# Reshaping a minibinder against a nuclear transport factor 2 family protein

An arginine on a loop is the landmark of this binding site, offering a charged tip for polar partners and a long stem for nonpolar ones. It belongs to the target, a nuclear transport factor 2 family protein from Alcaligenaceae. All structures and binding effects here are computed, so experiments might tell a different story.

Target sequence: MNQQKMIDEIIALDDRRIQALLDSDAQALRSLVHPDLIYTHSSSRQDTFNSYIDGVASGRMKYRSITRSAVRVRPVPCGGVLEGVVDLDITMAGVDQTMRNRFMAFWFLENGAGRLLSWASTRWNPSV

Starting minibinder, 67 residues: SDEEEEQAALADVLEEVLDMADEASKGDKEEVLELMKEKQKKMANYSPKTRKQLKKGFDDIIKQLQQ

Co-folded model of the target and the binder:
Amino acid sequence: MNQQKMIDEIIALDDRRIQALLDSDAQALRSLVHPDLIYTHSSSRQDTFNSYIDGVASGRMKYRSITRSAVRVRPVPCGGVLEGVVDLDITMAGVDQTMRNRFMAFWFLENGAGRLLSWASTRWNPSV
Amino acid sequence: SDEEEEQAALADVLEEVLDMADEASKGDKEEVLELMKEKQKKMANYSPKTRKQLKKGFDDIIKQLQQ
């Protein structure tokens, strides 16, 4: 797979992840996540495969809006690093929150499938 | 501002509540529920607005875990 095709594929995979979150579609989300996932939220709370999916399936995490900007993909042989800024409107434990984070994620590409292996966010500070 | 600081603290507490919900799913549900109720009682030092948001967050998760 050439570099541009890998870039396009990783963006498309993350578009699908975003759509699954917006739809509260735990089954679709499950198909996009690596069993060894570590998802680090901007609070430093970490989800694994099961807790990330369960958070969406239970309604404890409900994404109302997800907007990416400054998106960049850096391909490597087994996938690529996706990074950028994300603006989130989230309902967390029934309480509405808004967030802006810098993020970095790794999408693992194997045998015609892509799965999110790692995600980390830090809070965007307007003064920096 | 005091409101900005409380809203940041609210987000942190909500994340902690989500961690506790995850721990409860691993089989120590009754202990987690008791800890959540005790922690909820200790939130009296926040403004009325923030206390209402905290109450909603704790109550929603506690209710979910009692099902």
């Amino acid at each position: 797979m050439n570099q541009q095709k890998m870039i396009d594929e990783i963006i498309a995979l993350d578009d699908r992840r975003i759509q699954a979150l917006l739809d509260s579609d735990a089954q679709a989300l499950r198909s996009l996540v690596h069993p060894d996932l570590i998802y680090t939220h901007s609070s430093s709370r970490q989800d694994t495969f099961n807790s990330y999916i369960d958070g969406v399936a239970s309604g404890r995490m409900k994404y109302r809006s997800i907007t990416r900007s400054a998106v960049r993909v850096r391909p490597v042989p087994c996938g690529g690093v996706l990074e950028g800024v994300v603006d989130l409107d989230i309902t967390m434990a029934g309480v509405d929150q808004t967030m802006r984070n810098r993020f970095m994620a790794f999408w693992f590409l194997e045998n015609g499938a892509g799965r999110l292996l790692s995600w980390a966010s830090t809070r965007w500070n307007p003064s920096v | 501002s005091d409101e900005e600081e409380e809203q940041a603290a609210l987000a942190d507490v909500l994340e902690e509540v989500l961690d506790m919900a995850d721990e409860a799913s691993k089989g120590d549900k009754e202990e987690v529920l008791e800890l959540m109720k005790e922690k909820q009682k200790k939130m009296a030092n926040y403004s009325p607005k923030t206390r209402k948001q905290l109450k909603k967050g704790f109550d929603d998760i506690i209710k979910q875990l009692q099902q």

At the start, binder helix 1 lies across target Arg45, Arg60 and Met92, while helix 3 meets target Arg60 and the stretch from Ala93 to Val95. Each mutant is made from, and compared with, the best design so far, called the incumbent.

## 1. Q64R

Binder Gln64, on helix 3, rests against target Arg60 and hydrogen bonds to it and to the backbone of target Ser58. The Q64R mutant is predicted to be a worse binder than the incumbent and is dropped.

The new arginine bonds to the backbone of target Ser58 and Gly59 but leaves Arg60, which pairs with binder Asp22. Repulsion between the arginines is a plausible cause.

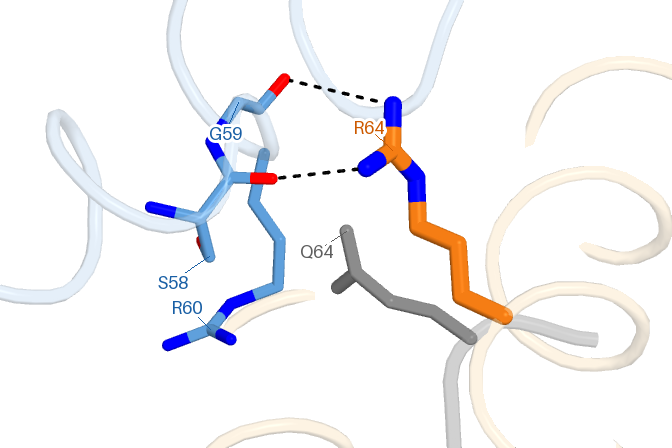
Q64R beside target Ser58, Gly59 and Arg60, with the old side chain gray, the new one orange and target residues blue. In every panel, a dashed line is a polar contact in that particular model; the text goes by what most predictions agree on, which may be fewer bonds.

## 2. L18Y/D19W

On binder helix 1, Leu18 touches target Arg45, Arg60, Met61 and Met92, and binder Asp19 lies against target Arg45. Carrying L18Y/D19W, the binder falls far short of the incumbent in predicted binding.

No reliable bound arrangement emerges. Two large rings may overcrowd this patch, though their effects cannot be separated.

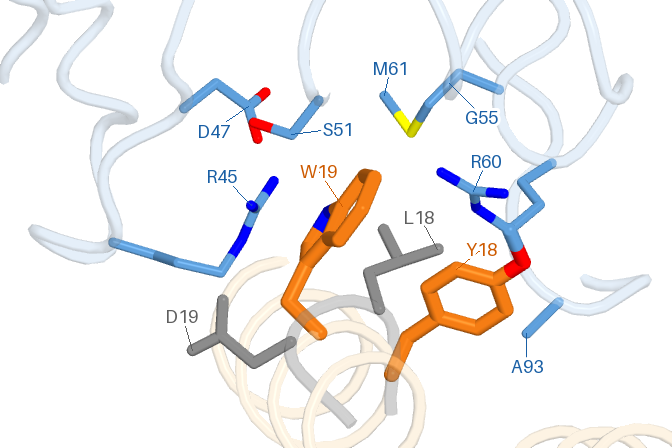
L18Y/D19W with target residues including Arg45, Ser51, Arg60 and Met61.

## 3. Q7S/A21E/K56R

On helix 1, binder Gln7 grazes target Gln97 and binder Ala21 touches target Arg60. Binder Lys56, on helix 3, lies along target Gly94 and Val95. Q7S/A21E/K56R greatly weakens predicted binding.

The mutant cannot be placed with confidence, so there are no contacts to show which change is responsible.

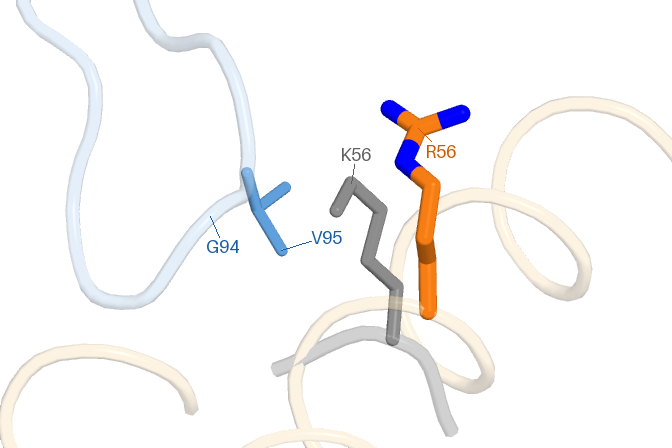
K56R beside target Gly94 and Val95.

## 4. L18F/I61L

Binder Leu18 sits among target Arg45, Arg60, Met61 and Met92, while binder Ile61, on helix 3, meets target Arg60 and Ala93. All told, the L18F/I61L mutant is computed to bind far more weakly.

Its position on the target is uncertain. Both changes preserve nonpolar character, which suggests that size or shape matters at one or both positions.

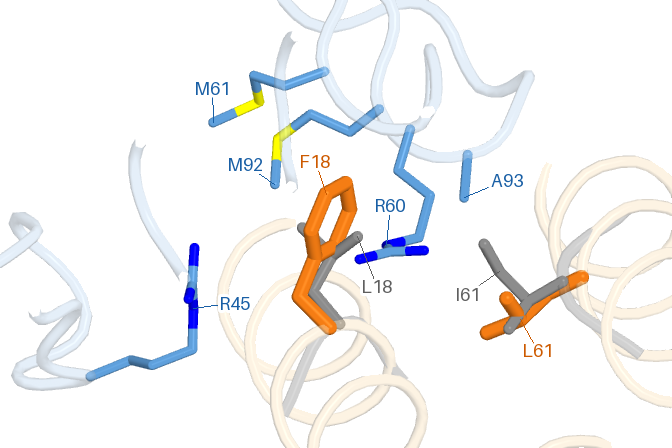
L18F/I61L among target Arg45, Arg60, Met61, Met92 and Ala93.

## 5. D60W

Binder Asp60, on helix 3, only brushes target Ala93 and Gly94. The D60W mutant should, by prediction, bind more tightly than the incumbent, and it takes over that role.

Binder Trp60 lies against target Gly59, Arg60 and Ala93. Its broad ring probably bridges these two loops in a way a short carboxylate cannot. Helix 1 contacts also shift: binder Gln7 gains a hydrogen bond to target Gln97, for example, and binder Leu18 leaves target Arg45.

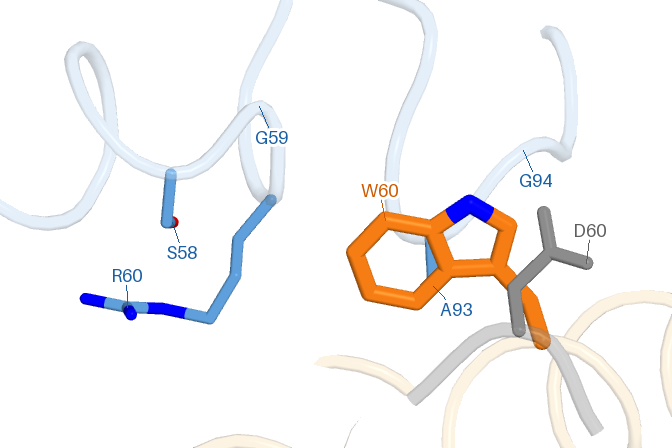
D60W with target Ser58, Gly59, Arg60, Ala93 and Gly94.

## 6. A8Q/A11H/E15D

On helix 1, binder Ala8 makes a backbone hydrogen bond to target Arg123, and binder Ala11 touches target Gln97. Binder Glu15 hydrogen bonds to target Ser43, forms a salt bridge with Arg45 and touches Met92. The A8Q/A11H/E15D mutant is predicted to be a better binder and becomes the incumbent, with D60W retained.

Binder Gln8 now leans on target Arg123. Binder His11 fits against target Met92, Gln97 and Met99 and hydrogen bonds to Gln97, while binder Asp15 keeps the glutamate's partners. Histidine's flat, polar ring seems suited to this mixed surface, but this mutant alone cannot assign the credit.

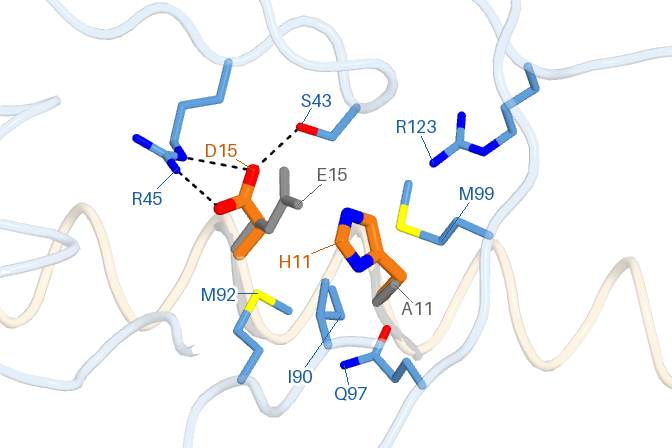
E15D and A11H with target residues including Ser43, Arg45, Met92, Gln97 and Met99.

## 7. D22E

Binder Asp22, on helix 1, rests on target Arg60 and forms a salt bridge with it. The binder carrying D22E underperforms the incumbent in modelled binding by a wide margin.

The glutamate still touches target Arg60, but its salt bridge moves to Arg45, near the like charge of target Asp47. Binder Gln8 and His11 also lose packing. One extra methylene apparently carries the same charge into less favorable surroundings.

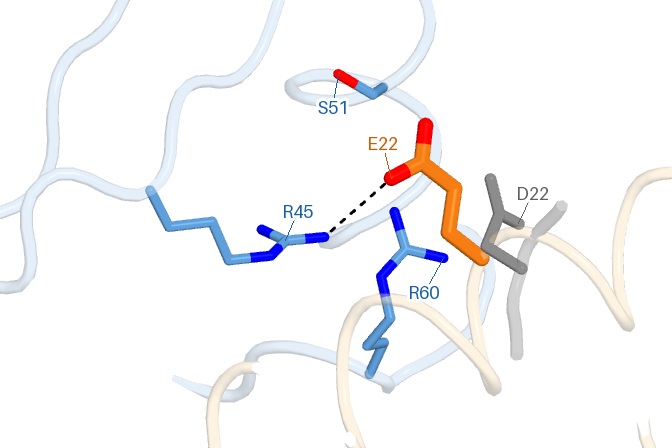
D22E near target Arg45, Ser51 and Arg60.

## 8. D15F/K56R/I61Q

Binder Asp15 engages target Ser43, Arg45 and Met92. Binder Lys56 bonds to the backbone of target Gly94 and touches Val95, and binder Ile61 meets target Ala93. D15F/K56R/I61Q sharply weakens computed binding.

No dependable complex results. Phenylalanine cannot make aspartate's salt bridge or hydrogen bond, a likely cost, but the other changes may contribute.

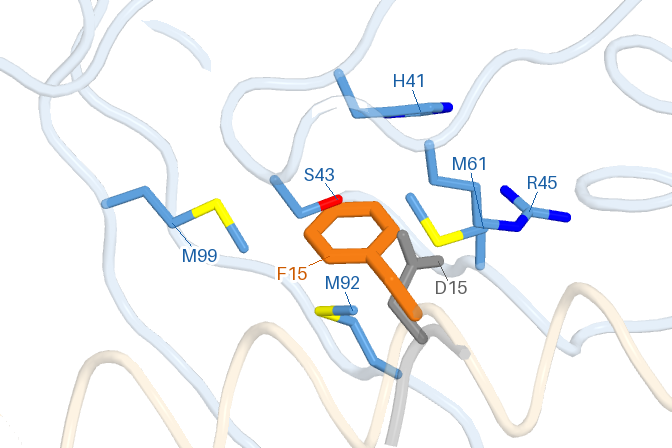
D15F with target residues including His41, Ser43, Arg45 and Met92.

## 9. Q8Y/D12E/W60I

Binder Gln8 touches target Arg123. Binder Asp12, a helical turn away, forms a salt bridge with that arginine and touches target Ser43, while binder Trp60 covers target Arg60 and Ala93. Overall, the Q8Y/D12E/W60I mutant is expected to bind much more weakly.

The tyrosine reaches target Met99, Arg123 and the backbone of Arg100. However, the glutamate loses the salt bridge, and the isoleucine touches only target Ala93 and Gly94. These losses may outweigh anything the tyrosine adds.

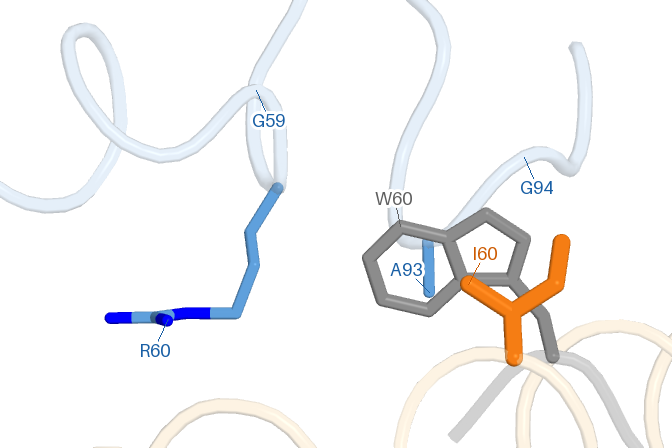
W60I with target Gly59, Arg60, Ala93 and Gly94.

## 10. H11S/D15E/G57D

Binder His11 contacts target Met92, Gln97 and Met99, and binder Asp15 contacts target Ser43, Arg45 and Met92. Binder Gly57, on helix 3, skims target Ala93 and Val95. The H11S/D15E/G57D mutant is expected to bind far less tightly than the incumbent.

Its placement is unreliable. Earlier incumbents accommodate glutamate at position 15, so suspicion falls more on the lost ring or on the new charge beside nonpolar target residues.

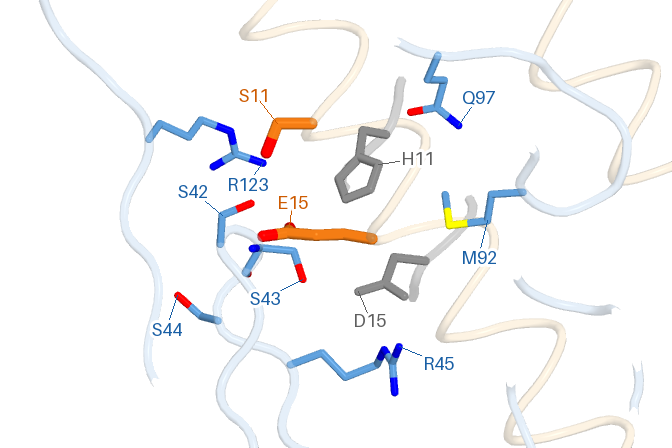
H11S and D15E, laid onto the earlier design's pose, near target Ser43, Arg45, Met92 and Gln97.

## 11. D19F/D22E

Binder Asp19 and Asp22 form salt bridges with target Arg45 and Arg60, respectively. The D19F/D22E mutant is a far worse binder than the incumbent in the prediction.

The phenylalanine finds no lasting contact, and the glutamate touches target Ser51, again close to Asp47. Since D22E alone carries a large penalty, this says little about D19F.

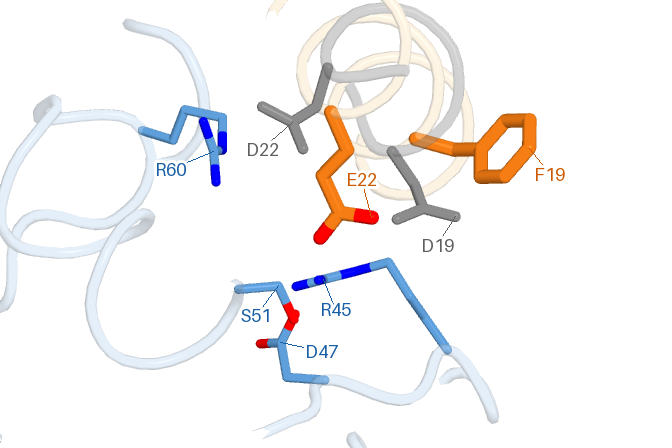
D19F/D22E near target Arg45, Asp47, Ser51 and Arg60.

## 12. H11A

Binder His11 nestles against target Met92 and Met99 and hydrogen bonds to Gln97. With H11A, the binder underperforms the incumbent in predicted binding.

Alanine touches only target Gln97, without the hydrogen bond. This reversal isolates one change from mutant 6 and indicates that the histidine contributes, probably through both packing and polarity.

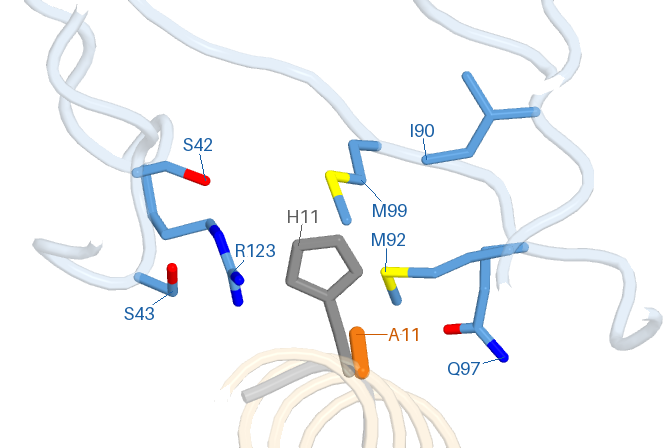
H11A with target residues including Met92, Gln97 and Met99.

## 13. H11A/D19F

Binder His11 occupies the patch formed by target Met92, Gln97 and Met99, and binder Asp19 pairs with target Arg45. H11A/D19F weakens modelled binding.

The alanine hardly reaches that patch, while the phenylalanine lies against target Arg45, Ser51 and Arg60. The outcome resembles that of H11A alone, so the missing histidine could account for it.

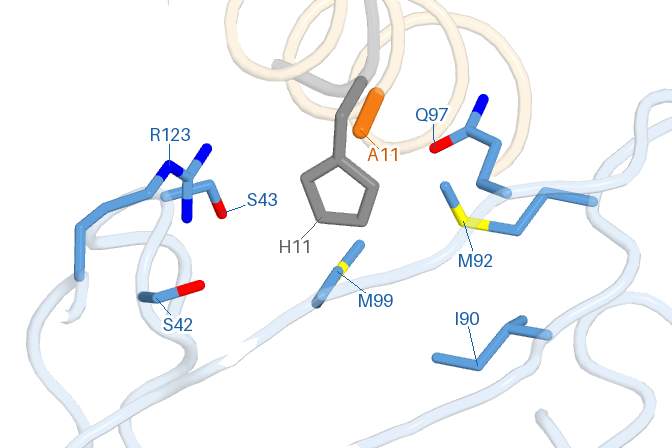
H11A near target Ser43, Met92, Gln97 and Met99.

## 14. D12E/L18R

Binder Asp12 touches target Ser43 and pairs with Arg123, while binder Leu18 now rests on target Arg60, Met92 and Ala93. Taken together, D12E/L18R is predicted to make binding far weaker.

The bound structure is too uncertain to read. An arginine near target Arg45 and Arg60 could suffer crowding and repulsion, but D12E also appears in mutant 9 and may share the blame.

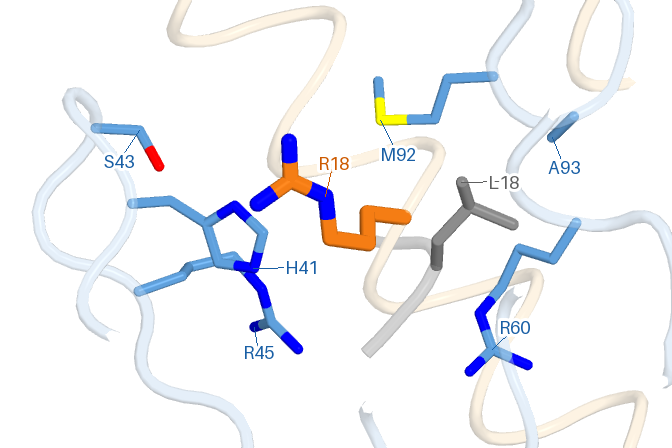
L18R with target residues including Arg45, Arg60, Met92 and Ala93.

## 15. D12N

D12N replaces binder Asp12, the partner of target Ser43 and Arg123, with a neutral residue of similar size. The mutant should, according to the prediction, bind much less tightly than the incumbent.

Asparagine loses the salt bridge and only grazes target Ser43. Because glutamate also loses that bridge in mutant 9, the position seems to need both negative charge and short reach.

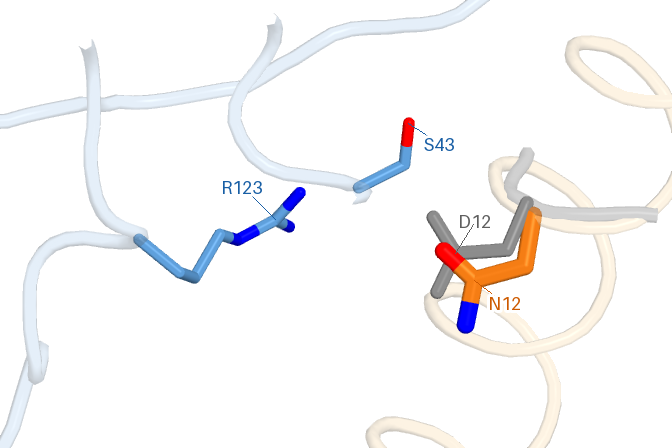
D12N beside target Ser43 and Arg123.

## 16. L10I/H11F

Binder Leu10, on helix 1, scarcely meets target Val95, and binder His11 contacts target Met92, Gln97 and Met99. The L10I/H11F mutant is computed to be a far worse binder than the incumbent.

The isoleucine touches target Gln97. The phenylalanine lies against target Ser43, Met92, Met99 and Arg123 but cannot hydrogen bond to Gln97. A ring alone may therefore be insufficient, although L10I could also be at fault.

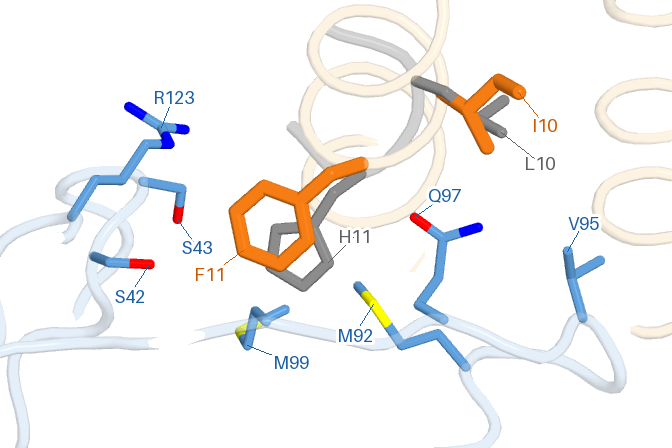
L10I/H11F with target residues including Met92, Val95, Gln97 and Met99.

## 17. L18A/D19F

Binder Leu18 touches target Arg60, Met92 and Ala93, and binder Asp19 forms a salt bridge with target Arg45. Carrying L18A/D19F, the binder outperforms the incumbent in predicted binding, and both changes are kept.

The alanine retains contact with target Arg60, and the phenylalanine settles against target Arg45 and Ser51. Aromatic faces often pair well with arginine, and a smaller neighbor may give this ring room. Neither change is tested alone, so the gain belongs to the pair.

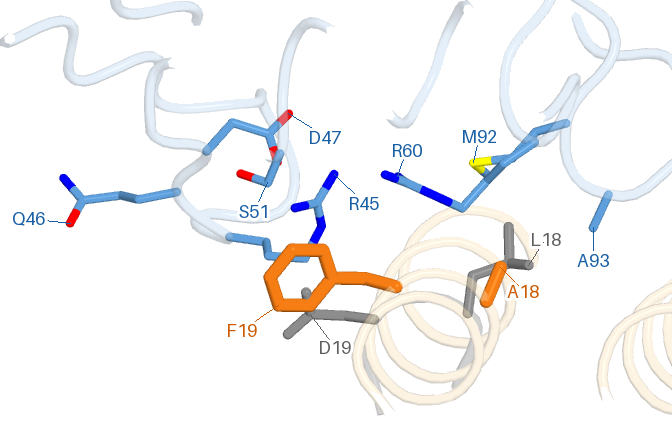
L18A/D19F with target residues including Arg45, Ser51, Arg60 and Met92.

## What the predictions favor

The best design overall is mutant 17, which carries A8Q/A11H/E15D/L18A/D19F/D60W. It is predicted to bind far better than the starting design, with a confidently modelled interface.

Final sequence: SDEEEEQQALHDVLDEVAFMADEASKGDKEEVLELMKEKQKKMANYSPKTRKQLKKGFDWIIKQLQQ

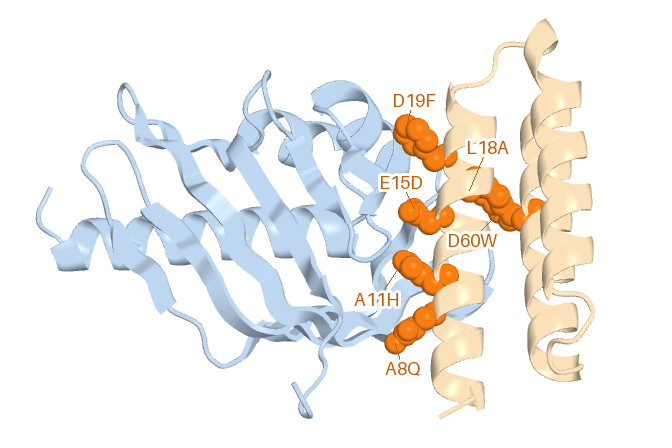
The final complex, with the target pale blue, the binder pale orange and side chains that differ from the start as orange spheres.

The predictions favor short acidic side chains facing the target's arginines. Binder Asp12, Asp15 and Asp22 pair with target Arg123, Arg45 and Arg60, respectively, and single changes support the choice at positions 12 and 22.

They also favor a ring that can hydrogen bond at binder position 11, facing target Met92, Gln97 and Met99, and a broad aromatic at binder position 60, spanning the two target loops. Small Ala18 with aromatic Phe19 is favored as a pair on the binder. Binder Leu14, Gln53 and Lys56 cover target Val95, and binder Ile61 meets target Ala93, though none is tested alone.

On the binder, the predictions argue against neutralizing Asp12, lengthening Asp22, trimming His11 or placing arginine at position 64. Aromatic residues and arginine at position 18 also look best avoided, although that evidence comes only from combined changes.